# A helical minibinder against a barstar-domain protein

The starting design is an 82-residue minibinder that meets its target with two helices and the loop between them. The target is a barstar (barnase inhibitor) domain-containing protein from Streptomycetaceae.

Target sequence: MDELVLDVRGLRVATLMEFREALVAVNAEALGHWRGRSLDALWDIIENRGFSELLDCHDVLVVRVDREGFLSAENADTRASLLDLFERATHARLEPL

Starting design: GPTREELEARLDRVEAEMDEVEAELGDPSDEIYDYYFDLMRIKGLLKKNPDASPEEIEALANQFDEDYAELKALVAAAIAAQ

The two are predicted to dock like this:
């Protein structure tokens, strides 16, 4: 099982845009195709695939985030949507550490 | 209609054009990104269907033309509004 690990712990991720920016800063080749604020776009990239050869040659994307401070309280709906997205994914997971 | 390779090249150009759009506008609208994503979905569909028939390629090219026209119109309007 090949995992691609994108670790954004220690970066400021209070909003969805900051989450995208952090992922791209860690590995633009893997997730630079994700532009804007669309979670449907994120889902297609990480689960349905077909956009990034680097990402697609790994069985699972693993995203590591800080357990605290990841998407602040005013972004709770977005946080819930992201958690649900990664919980449903079979080719990706989120690890709050 | 276009070949698979021609359609793929058009999609690659759209991806590169989007870098310029972001630099020009700073923060493109959600509608601009919606059309951009629809175009990039075509790229994903092509990669998942390596044996696409000429009819399937033509259908995707028609979808490209529709979405790209809308994207260009929105970008042009946004630039003009600055």
């Amino acid at each position: 099982m090949d995992e691609l690990v994108l670790d954004v712990r220690g970066l400021r991720v209070a909003t969805l845009m900051e989450f995208r920016e952090a992922l791209v800063a860690v590995n633009a080749e893997a997730l630079g195709h994700w532009r804007g604020r669309s979670l449907d776009a994120l889902w297609d990239i990480i689960e349905n695939r077909g956009f990034s050869e680097l990402l697609d040659c790994h069985d699972v994307l693993v995203v590591r985030v800080d357990r605290e401070g990841f998407l602040s309280a005013e972004n709770a709906d977005t946080r819930a949507s992201l958690l649900d997205l990664f919980e449903r994914a079979t080719h990706a997971r989120l690890e709050p550490l | 209609g276009p070949t698979r390779e021609e359609l793929e090249a058009r999609l690659d150009r759209v991806e590169a054009e989007m870098d310029e759009v972001e630099a020009e506008l700073g923060d493109p609208s959600d509608e601009i990104y919606d059309y951009y994503f629809d175009l990039m979905r075509i790229k994903g569909l092509l990669k998942k269907n390596p044996d696409a028939s000429p009819e399937e390629i033509e259908a995707l090219a028609n979808q490209f033309d529709e979405d790209y026209a809308e994207l260009k119109a929105l970008v042009a309007a946004a630039i003009a509004a600055q």

On the binder's helix 1, Glu15, Met18, Asp19 and Glu22 gather around the target's Arg35, while binder Asp27 and Asp30 form salt bridges with target Arg37. Along helix 2, the binder's Tyr33 and Tyr36 lie against the same target loop, Phe37 rests on target Ala41 and Asp44, and Met40 and Lys47 meet target Phe51 and Gly50, respectively.

Nothing here is measured: the structures and the effects on binding are computed, and are presumably reasonable estimates. Each round makes a change to the baseline, the best binder design so far.

## The middle of helix 2

What happens when Y36F removes the hydroxyl from a binder tyrosine?

Predicted affinity stays about the same, and the starting design remains the baseline. Tyr36 both lies against target Arg35 and hydrogen-bonds to it. Phenylalanine keeps only the packing, which suggests that the hydrogen bond adds little.

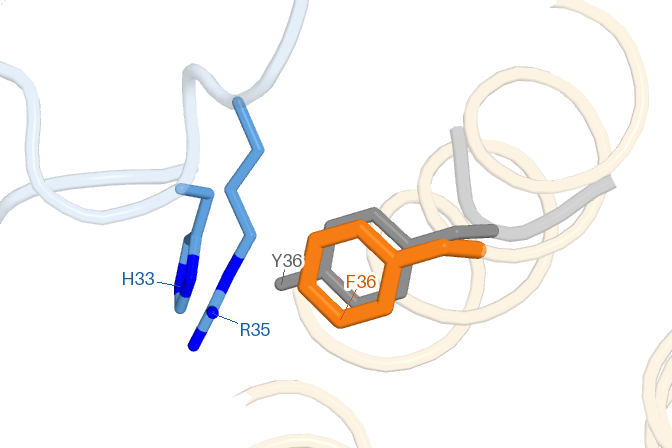
Y36F beside target His33 and Arg35, with the old side chain in gray, the new one in orange and target residues in blue. The close-ups each come from a single predicted structure, whose polar contacts are dashed; the text counts only contacts that most of the models share.

How does the design fare with F37H, one position along?

This change is predicted to improve binding and enters the baseline. Histidine rests on target Ala41 and Asp44 as phenylalanine does, and adds a hydrogen bond to Asp44. A polar ring probably suits the neighboring carboxylate better than a purely hydrocarbon one.

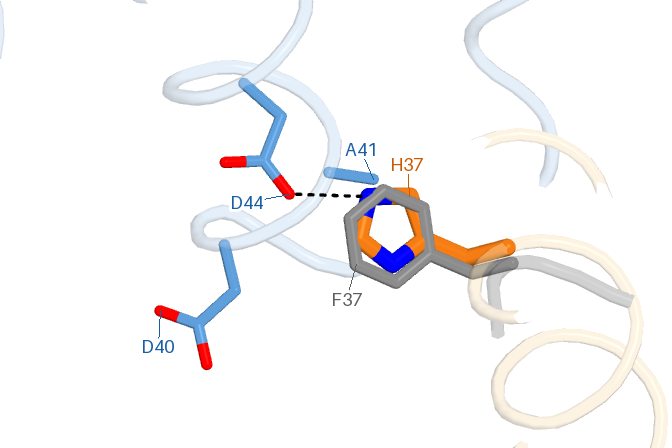
F37H with target Asp40, Ala41 and Asp44.

## The acidic face of helix 1 and the loop

What does D19Q, an amide in place of an acid on helix 1, do?

It leaves predicted binding essentially unchanged, so Asp19 stays. The salt bridge to target Arg35 disappears, and glutamine finds no lasting partner. Binder Glu15 and Tyr36 also lose hydrogen bonds to Arg35, and Met18 loses its packing there. The network around this arginine seems to have contacts to spare.

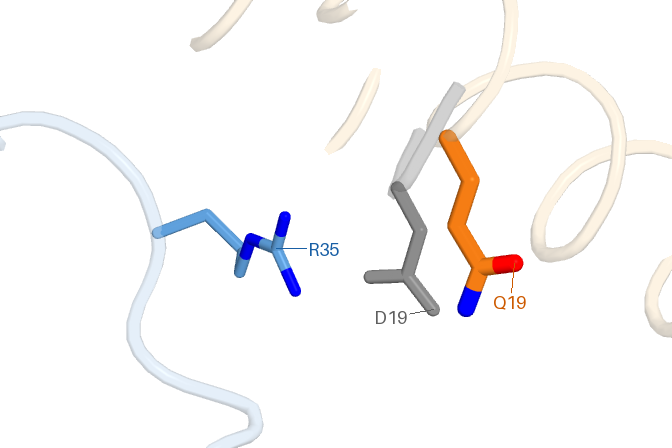
D19Q near target Arg35.

How does the hydrophobic change E22L play out?

Predicted affinity holds level, and the baseline keeps Glu22. Leucine gives up the salt bridge and only grazes target Arg35. Binder Glu15 and Met18 lose contacts too, but binder Pro28 and Tyr33 now engage target Arg37, and binder Tyr36 leans on target His33. These gains may offset the losses.

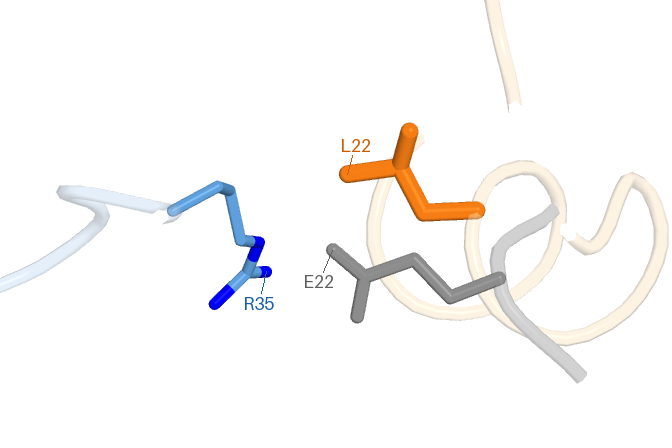
E22L beside target Arg35.

What follows when D27E lengthens the acid in the binder's loop?

The variant is expected to bind about as well as the baseline and is not kept. Asp27 pairs with target Arg37, whereas glutamate makes no consistent contact. Elsewhere, binder Glu15 gains a salt bridge to target Arg35 and binder Tyr36 a hydrogen bond to the backbone of target His33, possibly compensating.

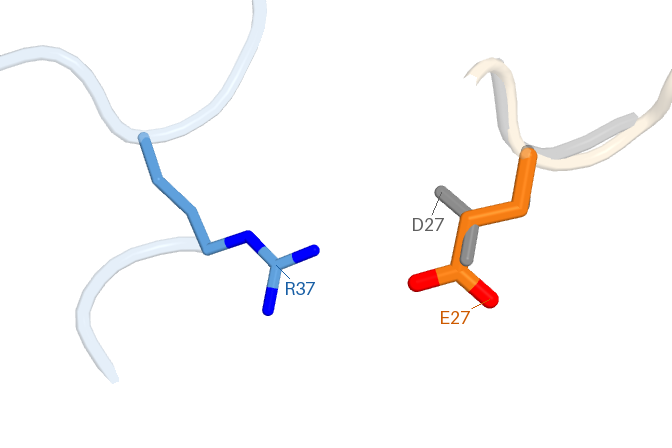
D27E with target Arg37.

What about shortening an acid, with E22D?

No real shift in binding is predicted, and Glu22 remains. Aspartate still forms the salt bridge to target Arg35, whose long, flexible side chain can presumably meet either acid. Binder Glu15 loses its backbone hydrogen bond with that arginine at no evident cost.

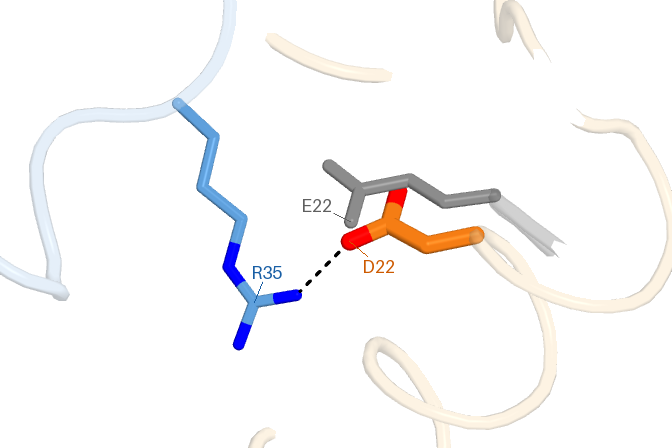
E22D next to target Arg35.

And if E22Q keeps the length but removes the charge?

Predicted affinity again barely moves, leaving the baseline as it is. A hydrogen bond to target Arg35 replaces the salt bridge. Together with the leucine and aspartate results, this suggests that binder position 22 needs neither a charge nor an exact length.

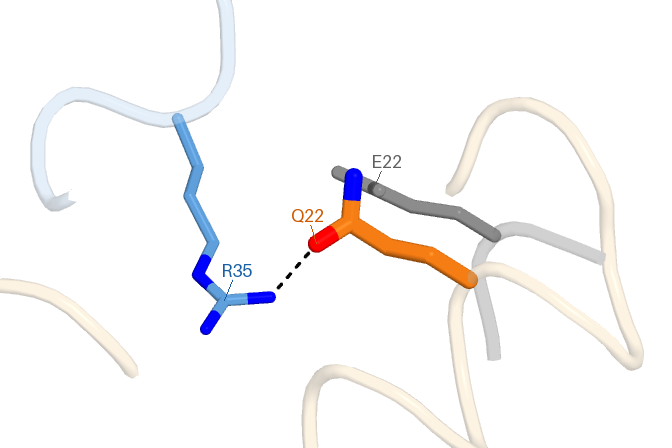
E22Q facing target Arg35.

What is the effect of reversing a charge with E15K?

Binding is predicted to be much the same, and Glu15 is retained. Lysine packs against target His33 instead of hydrogen-bonding to it, and the backbone hydrogen bond with target Arg35 survives. Its positive charge sits close to that arginine, but solvent exposure, or a new backbone hydrogen bond between binder Pro28 and target Arg37, may soften the penalty.

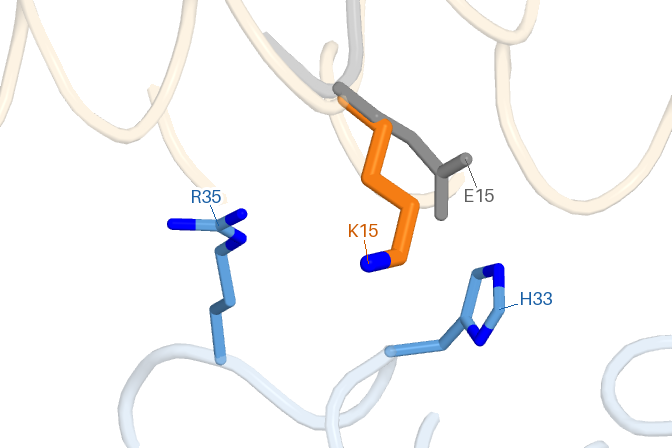
E15K with target His33 and Arg35.

## Helix 2 along the target's loops

How does K43M, from lysine to a neutral chain of similar length, affect the design?

Predicted affinity increases greatly, and K43M joins F37H in the baseline. Direct contacts do not explain this: lysine only brushes target His33 and Gly50, and methionine only brushes Gly50. Elsewhere, binder Glu15 gains a salt bridge to target Arg35, while binder Tyr36 and Lys48 gain hydrogen bonds to the backbones of target His33 and Arg49, respectively. Removing a positive charge here may let the helix settle against an arginine-rich surface.

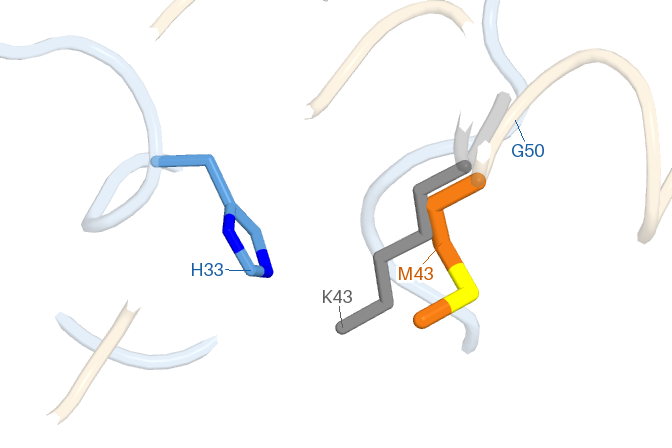
K43M near target His33 and Gly50.

What comes of adding a methyl group with G44A?

The change is predicted to strengthen binding and is carried forward. Glycine scarcely reaches target Gly50, whereas alanine nestles against both Gly50 and Phe51. The methyl probably fills a small gap, and alanine's greater preference for helices may also steady helix 2.

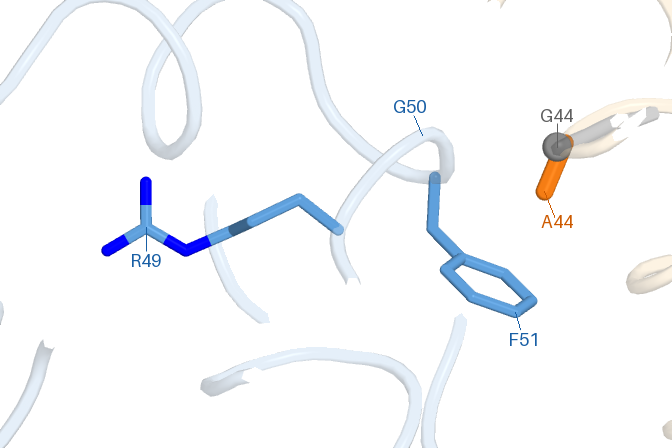
G44A with target Arg49, Gly50 and Phe51.

What does D30Q do near the start of helix 2?

It is predicted to weaken binding sharply, so Asp30 stays. Glutamine trades the salt bridge with target Arg37 for packing and a hydrogen bond to that residue's backbone. Binder Tyr33 also leaves target Gly36 and contacts Arg37. The charge pair appears important, perhaps partly because it keeps the neighboring packing in register.

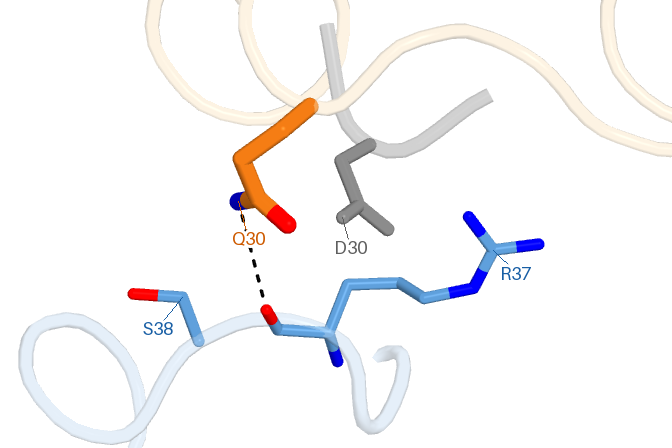
D30Q beside target Arg37 and Ser38.

How does the interface respond to a large ring, with K48W?

Predicted binding is about equal, and the baseline keeps Lys48. Lysine hydrogen-bonds to the backbones of target Asn48 and Arg49. Tryptophan retains the bond to Arg49 and lies against Arg49 and Gly50, while binder Met43 and Lys47 pick up packing of their own. Extra contact does not necessarily raise predicted affinity.

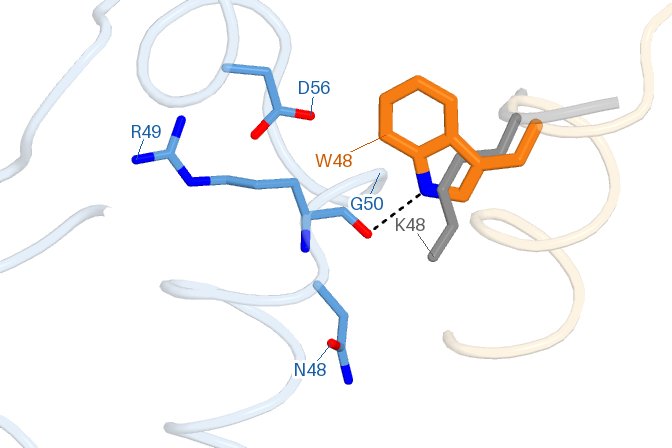
K48W with target Asn48, Arg49, Gly50 and Asp56.

What happens when M40S puts a small polar residue in the middle of helix 2?

The result is expected to be a weaker binder and is set aside. Methionine presses against target Phe51, which serine hardly reaches, and binder Glu15 also loses its hydrogen bond to target His33. The likely cost is reduced hydrophobic cover for the target's aromatic ring.

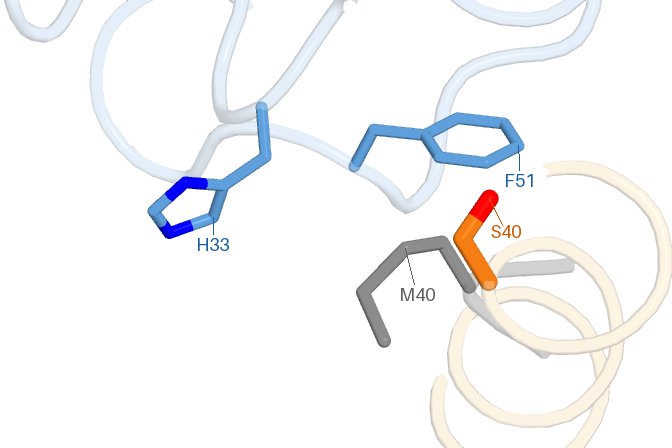
M40S near target His33 and Phe51.

How does K48Q, with a neutral amide, compare with the baseline?

Predicted affinity is practically unaltered, so Lys48 remains. Glutamine makes the same hydrogen bonds to the backbones of target Asn48 and Arg49. Lysine, tryptophan and glutamine can all donate a hydrogen bond, and the positive charge seems unnecessary here.

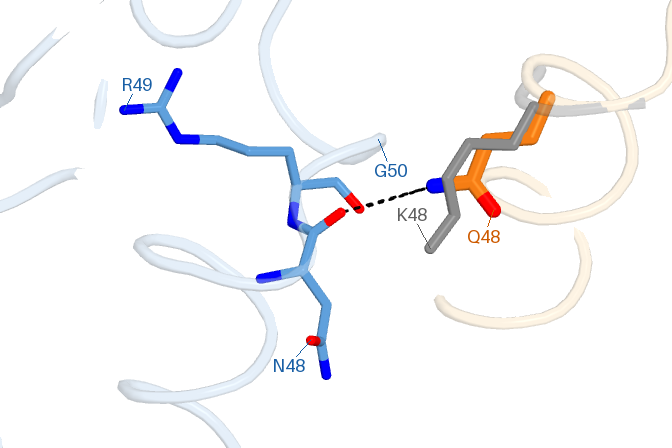
K48Q beside target Asn48, Arg49 and Gly50.

What is the result of exchanging a ring for an amide in Y33Q?

This is predicted to impair binding severely, and the binder keeps Tyr33. Tyrosine lies across target Arg35 and Gly36, while glutamine contacts Arg37 instead. Binder Glu15 loses its hydrogen bonds and salt bridge to this loop, and new packing of binder Tyr36 and Met40 on target His33 does not make up the difference. A flat ring probably suits the backbone that a glycine leaves exposed.

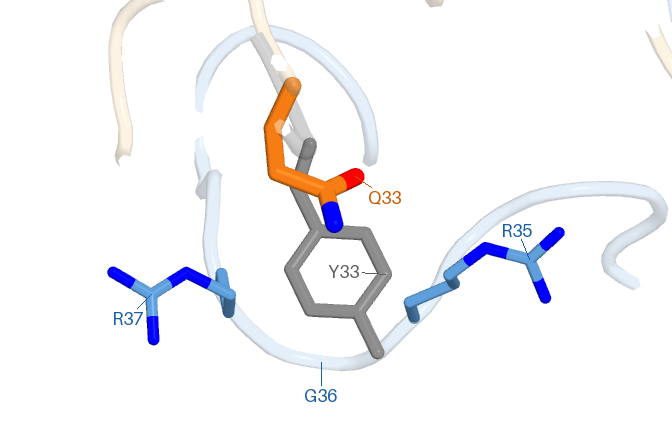
Y33Q with target Arg35, Gly36 and Arg37.

## Across both binder helices

What does shortening the side chain with E15D do on helix 1?

The design is expected to bind about equally well, and Glu15 stays. Aspartate preserves the salt bridge and backbone hydrogen bond with target Arg35 but lets go of target His33, which binder Met40 now touches. Reaching that histidine from position 15 appears optional.

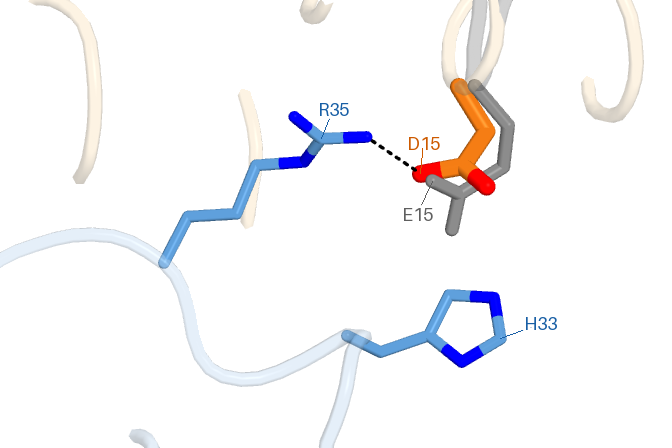
E15D near target His33 and Arg35.

How does E22Q behave now that the baseline also carries K43M and G44A?

As before, predicted binding hardly changes, and the change is not adopted. The salt bridge to target Arg35 again becomes a hydrogen bond, so the alterations on helix 2 do not seem to make this charge more important.

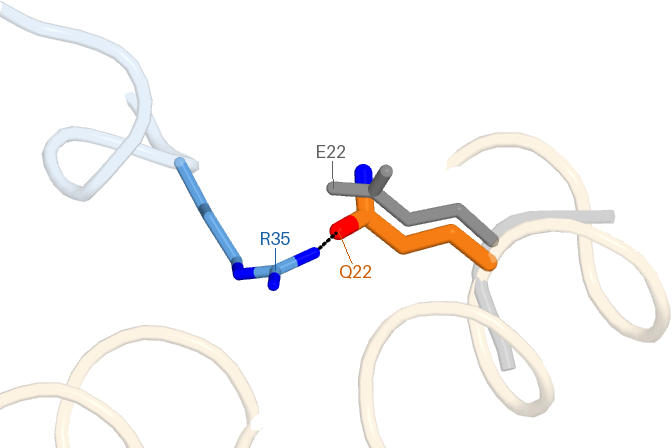
E22Q shown with target Arg35.

What follows when A44Y replaces the methyl with an aromatic side chain?

Predicted affinity decreases steeply, and Ala44 is retained. Tyrosine touches target Gly50 but loses alanine's contact with Phe51, and binder Lys48 loses its hydrogen bonds to the backbones of target Asn48 and Arg49. The ring probably pushes the target's loop away: the space seems underfilled by glycine and too tight for tyrosine.

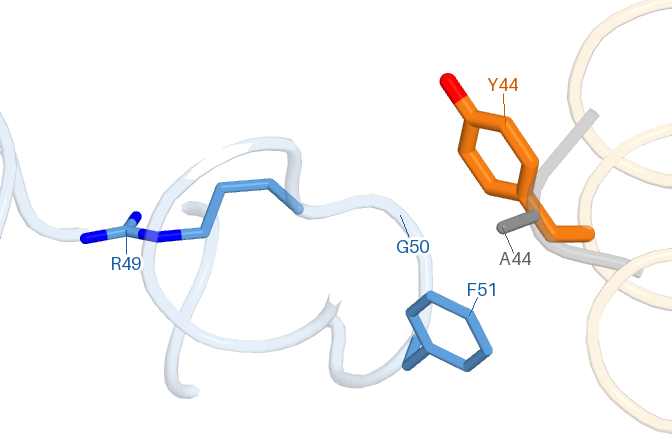
A44Y beside target Arg49, Gly50 and Phe51.

How does Y33R, with its flat, charged end group, fare?

It is expected to be a much weaker binder, so Tyr33 stays. Arginine still lies on target Arg35 and Gly36 and adds a hydrogen bond to the Arg35 backbone, while binder His37 gains contact with target Ile45. However, the new positive charge sits near target Arg37. Repulsion may contribute, and the similar result with neutral glutamine suggests that the aromatic ring itself matters.

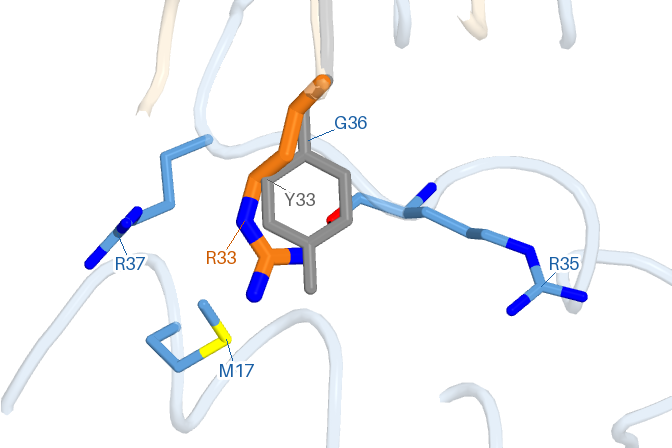
Y33R with target Met17, Arg35, Gly36 and Arg37.

## The whole interface

The best design overall is F37H+K43M+G44A. It is predicted to bind far more strongly than the starting design, and its interface is modelled with confidence.

Final design: GPTREELEARLDRVEAEMDEVEAELGDPSDEIYDYYHDLMRIMALLKKNPDASPEEIEALANQFDEDYAELKALVAAAIAAQ

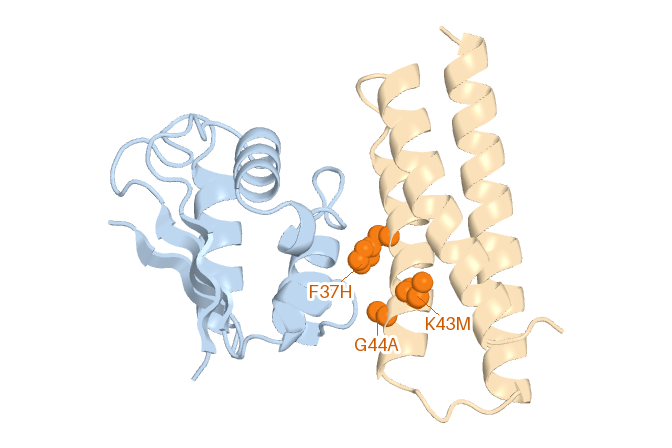
The final complex, with the target in pale blue, the binder in pale orange and the side chains of F37H+K43M+G44A as orange spheres.

The predictions favor an interface carried mainly by helix 2. Against the target's Arg35–Arg37 loop, they favor an acid at binder position 30 to pair with Arg37 and a tyrosine ring at position 33 to cover Arg35 and Gly36. At binder position 37, histidine is preferred to phenylalanine and hydrogen-bonds to target Asp44, which also forms a salt bridge with binder Arg41 in the final model. Near target Gly50 and Phe51, the favored binder residues are a long hydrophobic one at 40, methionine over lysine at 43, and a small alanine at 44.

Binder positions 15, 19, 22, 27, 36 and 48 contact the target but tolerate the changes tried, at least one at a time. The predictions argue against replacing the acid at 30 with an amide, exchanging the ring at 33 for a polar or positive chain, shrinking position 40 to a small polar residue, or crowding position 44 with a bulky ring.